Side-chain edits in a minibinder against a polyhydroxyalkanoic acid system protein

The starting design is an 80-residue minibinder that lays a loop, a strand and a helix against its target, a polyhydroxyalkanoic acid system protein from Pseudomonadota. Every structure and every effect on binding here is computed from a model of the interface, not measured.

The target sequence, possibly one domain of the protein: MAFINGPVPESFERRVTATAREFERDLRQAWPGVEGGAASLRFRLQDGAQRLVIDIEPAGVRRLGLFELPQLIVRYGFGPGEEAARRALLARLDRAMQKGGG

The starting binder: GLSPEEQARRFNEEYASRFAELNVEFSPDEDGWDSYIADEEFNEIFRLSGPRSKEYLIPYLLDALREAIEEYLREKERRQ

A model of the two together, with the target as the first chain:
Amino acid sequence: MAFINGPVPESFERRVTATAREFERDLRQAWPGVEGGAASLRFRLQDGAQRLVIDIEPAGVRRLGLFELPQLIVRYGFGPGEEAARRALLARLDRAMQKGGG
Amino acid sequence: GLSPEEQARRFNEEYASRFAELNVEFSPDEDGWDSYIADEEFNEIFRLSGPRSKEYLIPYLLDALREAIEEYLREKERRQ
């Protein structure tokens, strides 16, 4: 589920526990045609007429007990389109990327 | 003591209704173990996985998960 209580906005951000490389690996698995990468901190993809740009920003390390959890801020920017198209694309990516790490 | 699998199961039962996405899973036939907790906007409260060879860390993982949940709940309450 991308958003429980309302429409998916054209842009938003989330906190994600991953290194940039882990995020890239998971995103490429979810969407093999994605362009960009962890080195540029930017990804671009196209689902039919719906464009999506994903910008990532390393946000330090969260420490809990013995564990150090790398953090990212992940910013989604959708190109022009309908809310239904944004919701469908986001839901597909979230489902594909939501498993625990690996 | 309880097996790691039973500890994870009890953890999931304790917290299952309080989070949009919660899963602590011991996967004996692939990569070992996974943990994942997120809020309704998919901000990740906790995410970590590891190989079966590091399953001795699961009790420490569960302690860290409880700490992360308590921190999250305190932050959520403070904002309300």
């Amino acid at each position: 589920m991308a958003f429980i209580n309302g429409p998916v906005p054209e842009s938003f951000e989330r906190r994600v526990t991953a290194t940039a490389r882990e995020f890239e690996r998971d995103l490429r698995q979810a969407w093999p045609g994605v362009e960009g990468g962890a080195a540029s901190l930017r990804f671009r993809l196209q689902d039919g007429a719906q464009r999506l740009v994903i910008d990532i920003e390393p946000a330090g390390v969260r420490r809990l007990g013995l564990f150090e959890l790398p953090q990212l801020i992940v910013r989604y920017g959708f190109g022009p389109g309908e809310e239904a198209a944004r919701r469908a694309l986001l839901a597909r990516l979230d489902r594909a990327m939501q498993k625990g790490g690996g | 003591g309880l097996s790691p699998e039973e500890q994870a199961r009890r953890f999931n039962e304790e917290y299952a209704s309080r989070f949009a996405e919660l899963n602590v899973e011991f996967s004996p036939d692939e990569d070992g173990w996974d943990s994942y907790i997120a809020d309704e906007e998919f901000n990740e409260i906790f995410r970590l996985s590891g190989p079966r060879s590091k399953e001795y860390l699961i009790p420490y993982l569960l302690d860290a998960l409880r700490e992360a949940i308590e921190e999250y709940l305190r932050e959520k309450e403070r904002r309300q």

The binder's loop from E41 to E44 hydrogen-bonds along the target strand running from R14 to T17. The binder's third strand and second helix gather around a hydrophobic patch made of target L64, L66, F67 and L69, and binder E71 forms a salt bridge with target R62. Each design edits the best binder so far, called the incumbent, and is compared with it. Edited positions always belong to the binder.

1. R47→E reverses a charge on the third strand, where arginine rests against target T17 and hydrogen-bonds to the backbone of target M97. The design is a much poorer predicted binder, and the start remains the incumbent. The model cannot place the variant reliably. Glutamate cannot donate a hydrogen bond to a backbone carbonyl as arginine can, which may explain the loss.

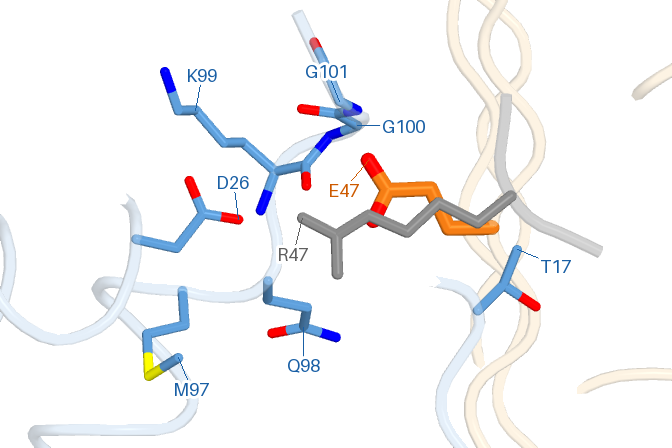
R47→E laid onto the incumbent's pose, with the old side chain gray, the new one orange, and target residues including T17 and M97 blue. These views use one predicted model apiece and draw its polar contacts as dashes; the discussion ignores those that don't recur across predictions.

2. F46→I and Y60→P replace two aromatic residues, the first touching target L64 and L69, the second target L66 and F67. The pair is predicted to diminish binding. No dependable arrangement of the complex emerges. Isoleucine may cover less of the patch, and proline may distort the second helix, but the two effects cannot be separated.

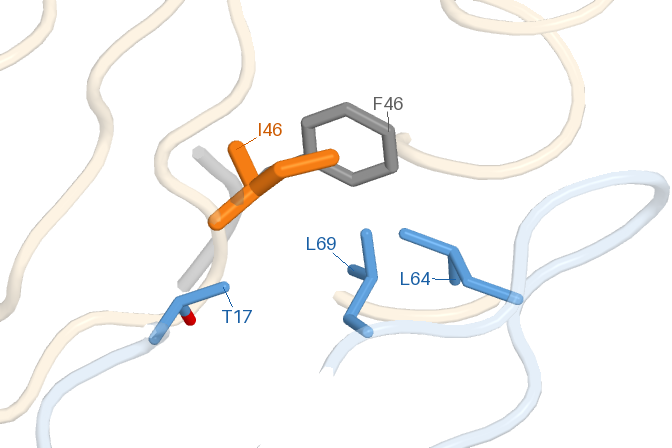
F46→I beside target T17, L64 and L69.

3. N43→Q lengthens a loop side chain that hydrogen-bonds to the backbone of target R15. This design is predicted to bind far more weakly. Its position on the target is uncertain. Because glutamine keeps the amide and adds only a methylene, the likely problem is geometry: the bond or the loop's shape may depend on asparagine's shorter reach.

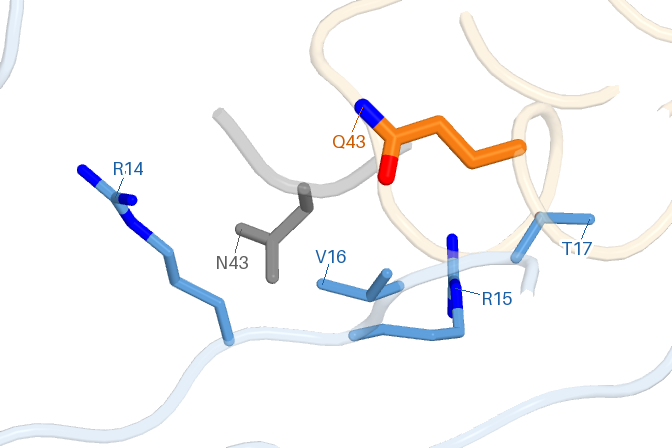
N43→Q superimposed on the incumbent's pose, along target R14, R15, V16 and T17.

4. S35→M changes a second-strand residue with no lasting target contact, while E71→D shortens the helix residue paired with target R62. Together they are predicted to diminish binding greatly. The variant has no trustworthy placement. Aspartate may keep the charge yet fall short of the arginine, though the methionine could also be responsible.

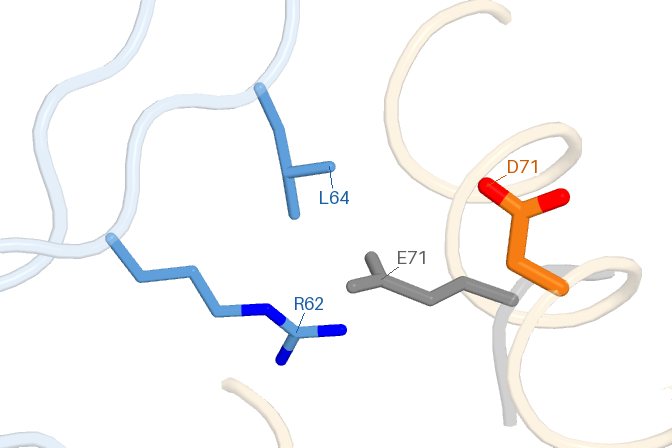
E71→D laid onto the incumbent's pose, near target R62 and L64.

5. R47→I puts a branched hydrophobic residue in place of the arginine that meets target T17 and M97. The result is a poorer predicted binder. The model leaves its docking unresolved. Isoleucine generally suits a strand, but like glutamate it has no side-chain donor for the target backbone, consistent with that hydrogen bond mattering.

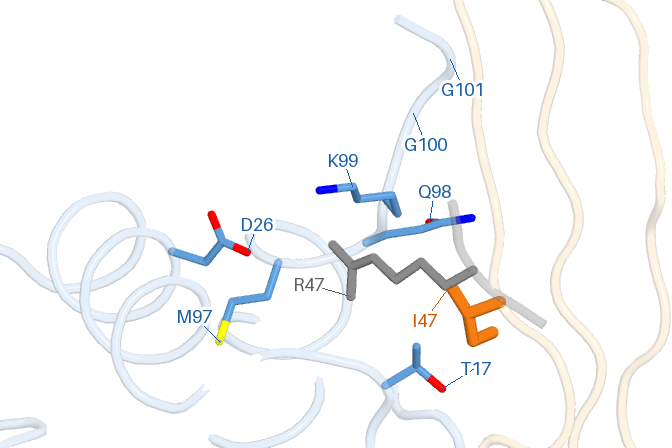
R47→I with target T17, D26 and M97 through G101.

6. R47→Y exchanges the same arginine for an aromatic residue, and A64→L enlarges a helix alanine lying against target L64 and F67. Predicted binding is much weaker. No contacts can be read with confidence. Tyrosine may be unable to reproduce arginine's bonding geometry, or leucine may crowd a close fit between helix and patch.

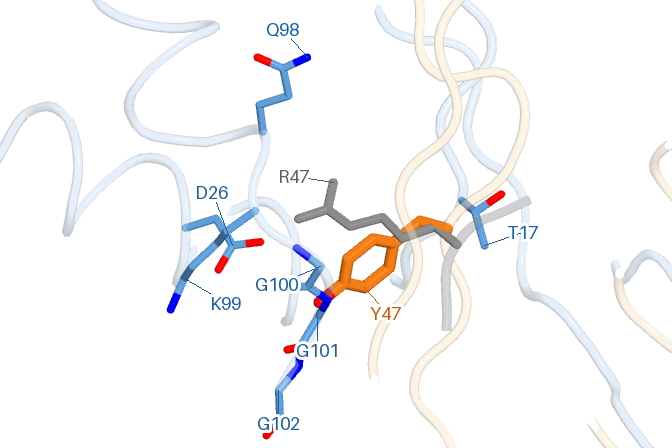
R47→Y overlaid on the incumbent's pose, with target T17, D26 and Q98 through G102.

7. F42→G removes a loop side chain that contacts target M1, R14 and Q98, and L48→V trims a strand residue touching target F67. The design is predicted to bind much more tightly and becomes the incumbent, carrying both edits forward. The valine still meets F67, and the glycine only grazes target A2, R14 and R15. Binder E40 gains a backbone-to-backbone hydrogen bond with target F3, and binder E41 now leans on that residue too. Meanwhile, binder R47 loses its packing with target T17, as does binder Y60 with target F67. Glycine may give the loop the room or flexibility to settle against the target's N-terminus, although this design alone cannot divide the credit.

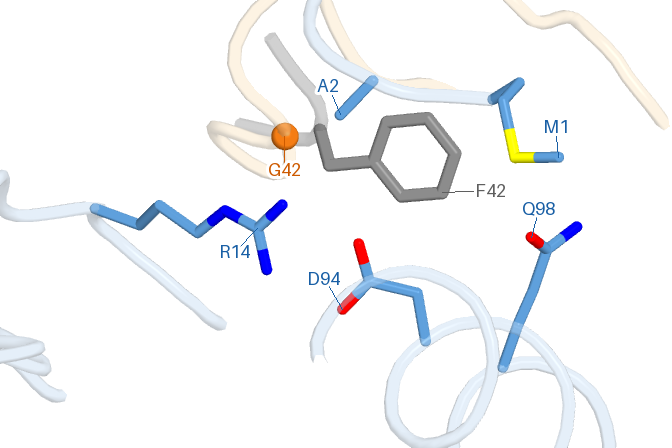
F42→G among target M1, A2, R14, D94 and Q98.

8. E40→D shortens the loop residue that hydrogen-bonds to target F3 and N5, and L61→Y alters a helix residue resting on target F67. This is a poorer predicted binder than the incumbent. Aspartate keeps the backbone pairing, packs against F3 and bonds to the backbone of target F3 and I4, but no longer to N5. Tyrosine still touches F67. The contacts do not clearly explain the decline, and they show that added contacts need not improve a design.

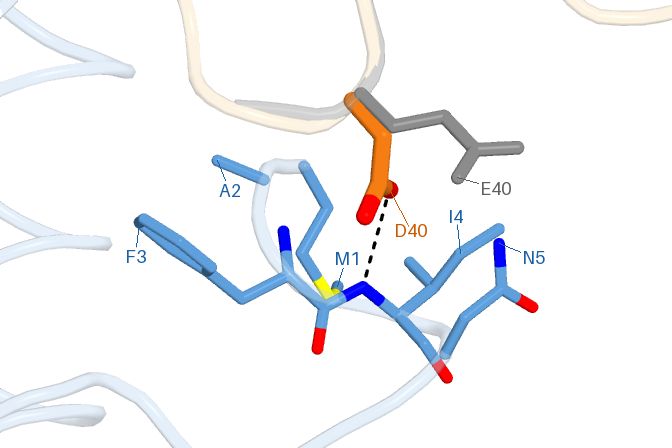
E40→D beside target M1 through N5.

9. Y60→L replaces the helix tyrosine lying on target L66, and D63→E lengthens a nearby residue with no persistent target contact. The design is predicted to bind more weakly. Leucine keeps the contact with L66, and glutamate finds no partner. The contacts offer no explanation, though the broader aromatic ring may cover the edge of the patch better.

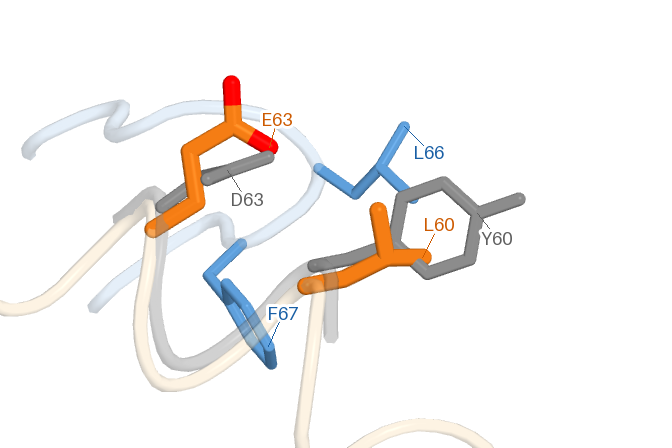
Y60→L and D63→E with target L66 and F67.

10. G42→E adds a charged side chain where glycine just brushes target A2, R14 and R15. The edit is predicted to diminish binding sharply. The model no longer finds a convincing fit. As a single edit, it ties the effect to position 42, where the loop probably needs glycine's small size or its access to unusual backbone angles.

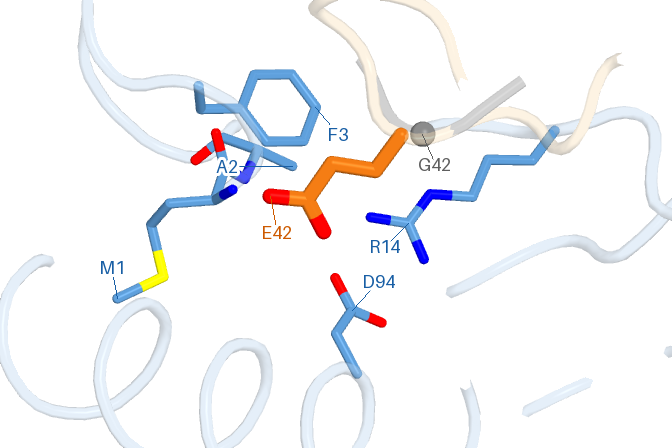
G42→E laid onto the incumbent's pose, near target M1, A2, F3 and R14.

11. E55→D shortens an acidic residue of the second helix that has no regular contact with the target. Predicted binding is essentially unchanged, and the incumbent stays. Aspartate makes no stable contact either, so a conservative swap away from the interface probably has little to disturb.

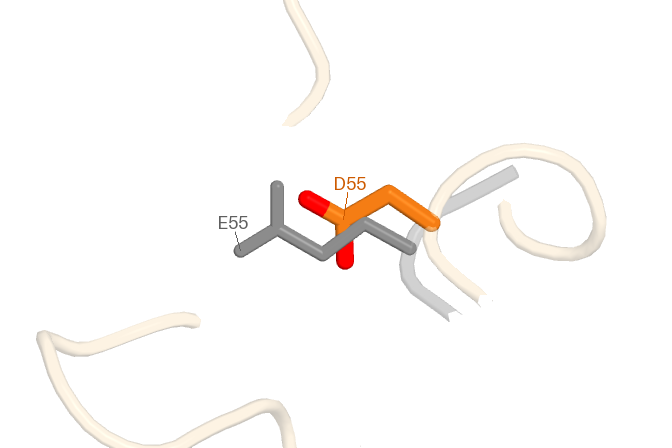
E55→D, with no target residue near enough to be drawn.

12. G50→I places a branched side chain on the third strand, where glycine has no sustained target contact. The design is a better predicted binder and becomes the incumbent. Isoleucine now packs against target F67. It probably buries more of that hydrophobic ring, and its preference for strand conformations may also steady this part of the binder.

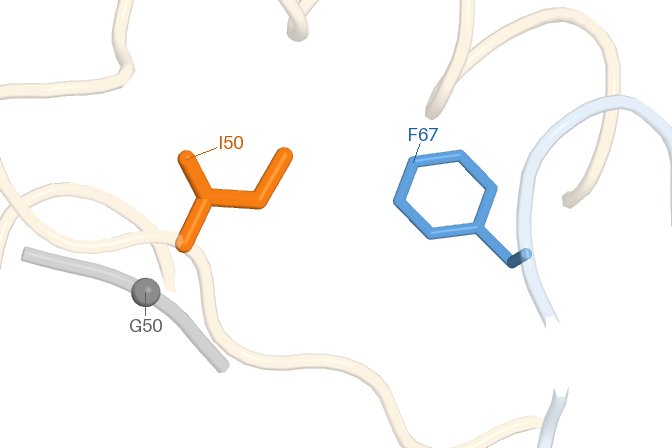
G50→I next to target F67.

13. N43→W puts a large aromatic ring in place of the loop asparagine that bonds to the backbone of target R15. The variant is predicted to bind far more weakly. Its placement is unreliable. With both glutamine and tryptophan faring badly, this position appears to need the compact polar shape of asparagine.

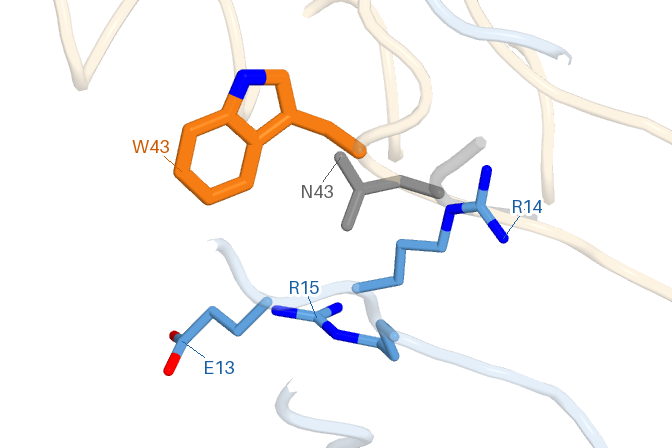
N43→W beside target E13, R14 and R15.

14. L61→F and A68→Q enlarge two helix residues, a leucine on target F67 and an alanine in glancing contact with target R62 and L64. The result is a much poorer predicted binder. The complex is too uncertain to assign contacts. Extra bulk on this face may hold the helix off the patch, but either edit could be the cause.

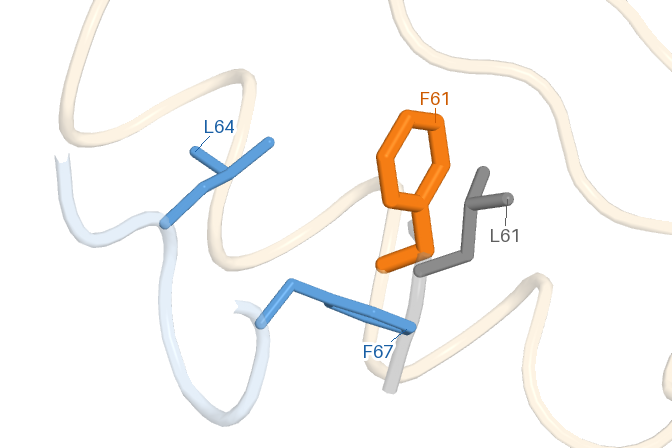
L61→F with target L64 and F67.

15. G42→Q and A68→I enlarge two residues that only skim the target, the glycine at A2, R14 and R15 and the alanine at R62 and L64. They are predicted to diminish binding severely. No credible docking results. Glutamine may obstruct the loop as glutamate seems to, though isoleucine could add crowding of its own.

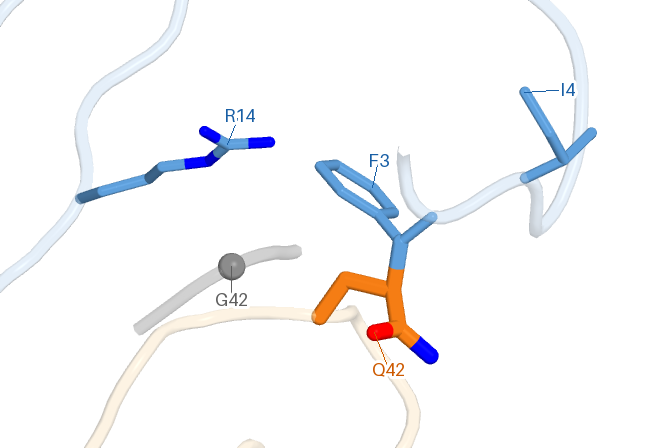
G42→Q near target F3, I4 and R14.

16. D31→E lengthens a loop residue without a steady target partner, and A64→G removes the methyl group that meets target L64 and F67. The design is predicted to bind more weakly. Glycine hardly reaches target L64 and loses F67, and binder E40 gives up its bond to target N5. New packing of binder R47 on target T17 and binder A68 on target L64 does not compensate. Glycine may leave a gap and loosen the helix, though its effect is not isolated.

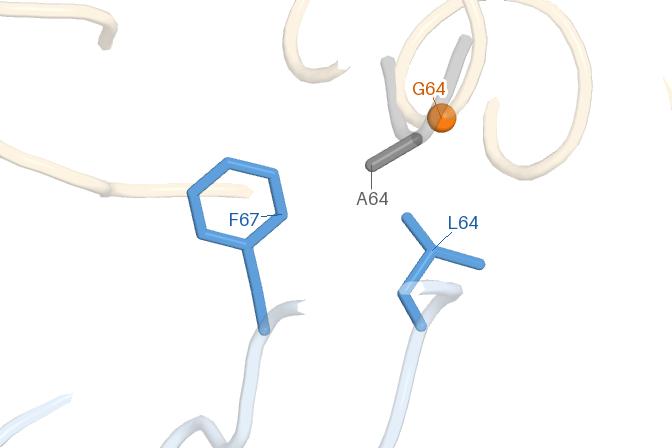
A64→G facing target L64 and F67.

17. R47→P replaces the arginine bonded to the backbone of target M97, and E67→N shortens a helix residue lying against target L64. This is a far poorer predicted binder. Proline touches target T17 but loses the M97 bond, and asparagine has no stable contact. Binder L65 picks up target L64, while binder E40, Y60 and A64 lose their contacts with target N5, L66 and F67, respectively. Such scattered changes suggest a shifted interface, perhaps because proline distorts the strand, though both edits may contribute.

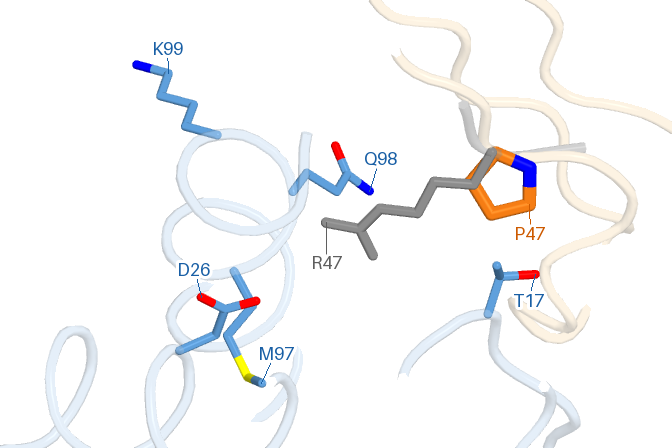
R47→P with target T17, D26, M97, Q98 and K99.

18. V48→L returns the starting leucine to a strand position where valine touches target F67 and L69. The edit is predicted to boost binding, and this design becomes the incumbent. Leucine packs against F67 alone, and binder Y60 regains its contact with that ring. The longer side chain probably makes for a better fit around it. This also suggests that the gain in design 7 comes from the glycine, although position 50 has changed in between.

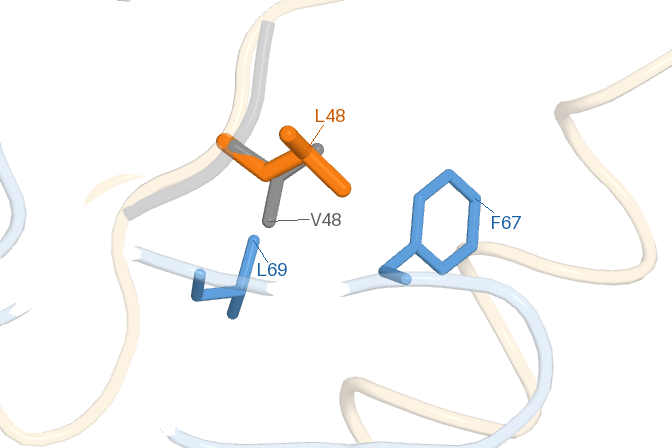
V48→L beside target F67 and L69.

19. E41→D shortens a loop residue that lies against target F3 and hydrogen-bonds through its backbone to target R14. Predicted binding is about the same, so the edit is not carried forward. Aspartate keeps both contacts, plausibly because a backbone bond depends little on side-chain length and F3 remains within reach.

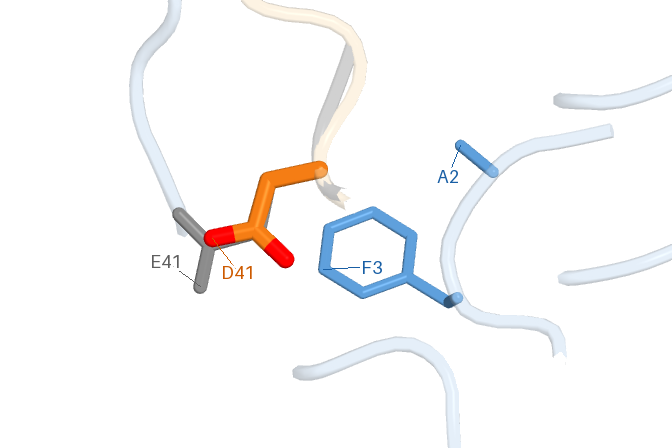
E41→D next to target A2 and F3.

The best of the series is design 18, a much better predicted binder than the start, from which it differs only by F42→G and G50→I. Its sequence: GLSPEEQARRFNEEYASRFAELNVEFSPDEDGWDSYIADEEGNEIFRLSIPRSKEYLIPYLLDALREAIEEYLREKERRQ

Its interface is modelled with confidence. Beyond the loop and the hydrophobic cluster, binder E21 bonds to the backbone of target M1, binder E25 forms a salt bridge with target K99, and binder Y36 rests on target Q98. Binder R47 also lies against Q98 and bonds to the backbone of both target M97 and Q98.

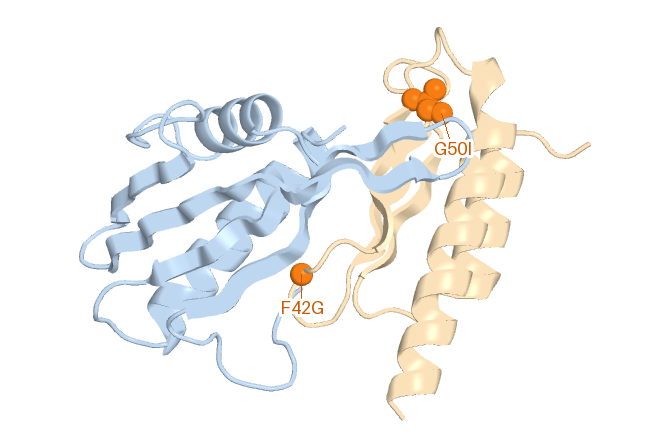
The whole final complex, with the target pale blue, the binder pale orange and the side chains that differ from the start as orange spheres.

Against this target, the predictions favor a binder whose loop at positions 40 to 44 lies close enough to pair with the backbone of target F3 and R15. That loop does best with glycine at 42 and asparagine at 43, while 41 accepts either acidic residue. On the third strand they favor arginine at 47, probably as a long hydrogen-bond donor, and leucine at 48 and isoleucine at 50 as hydrophobic cover for target F67.

The evidence for the rest of the interface comes from paired edits and is less certain. It favors keeping the binder's aromatic F46 and Y60, aliphatic L61, small A64 and A68, and E67 around the hydrophobic patch, with E71 long enough to reach target R62. The predictions argue against adding a side chain at 42, enlarging 43 or replacing the arginine at 47, and more tentatively against proline in the contacting strand or helix and extra bulk on the helix face that meets the target.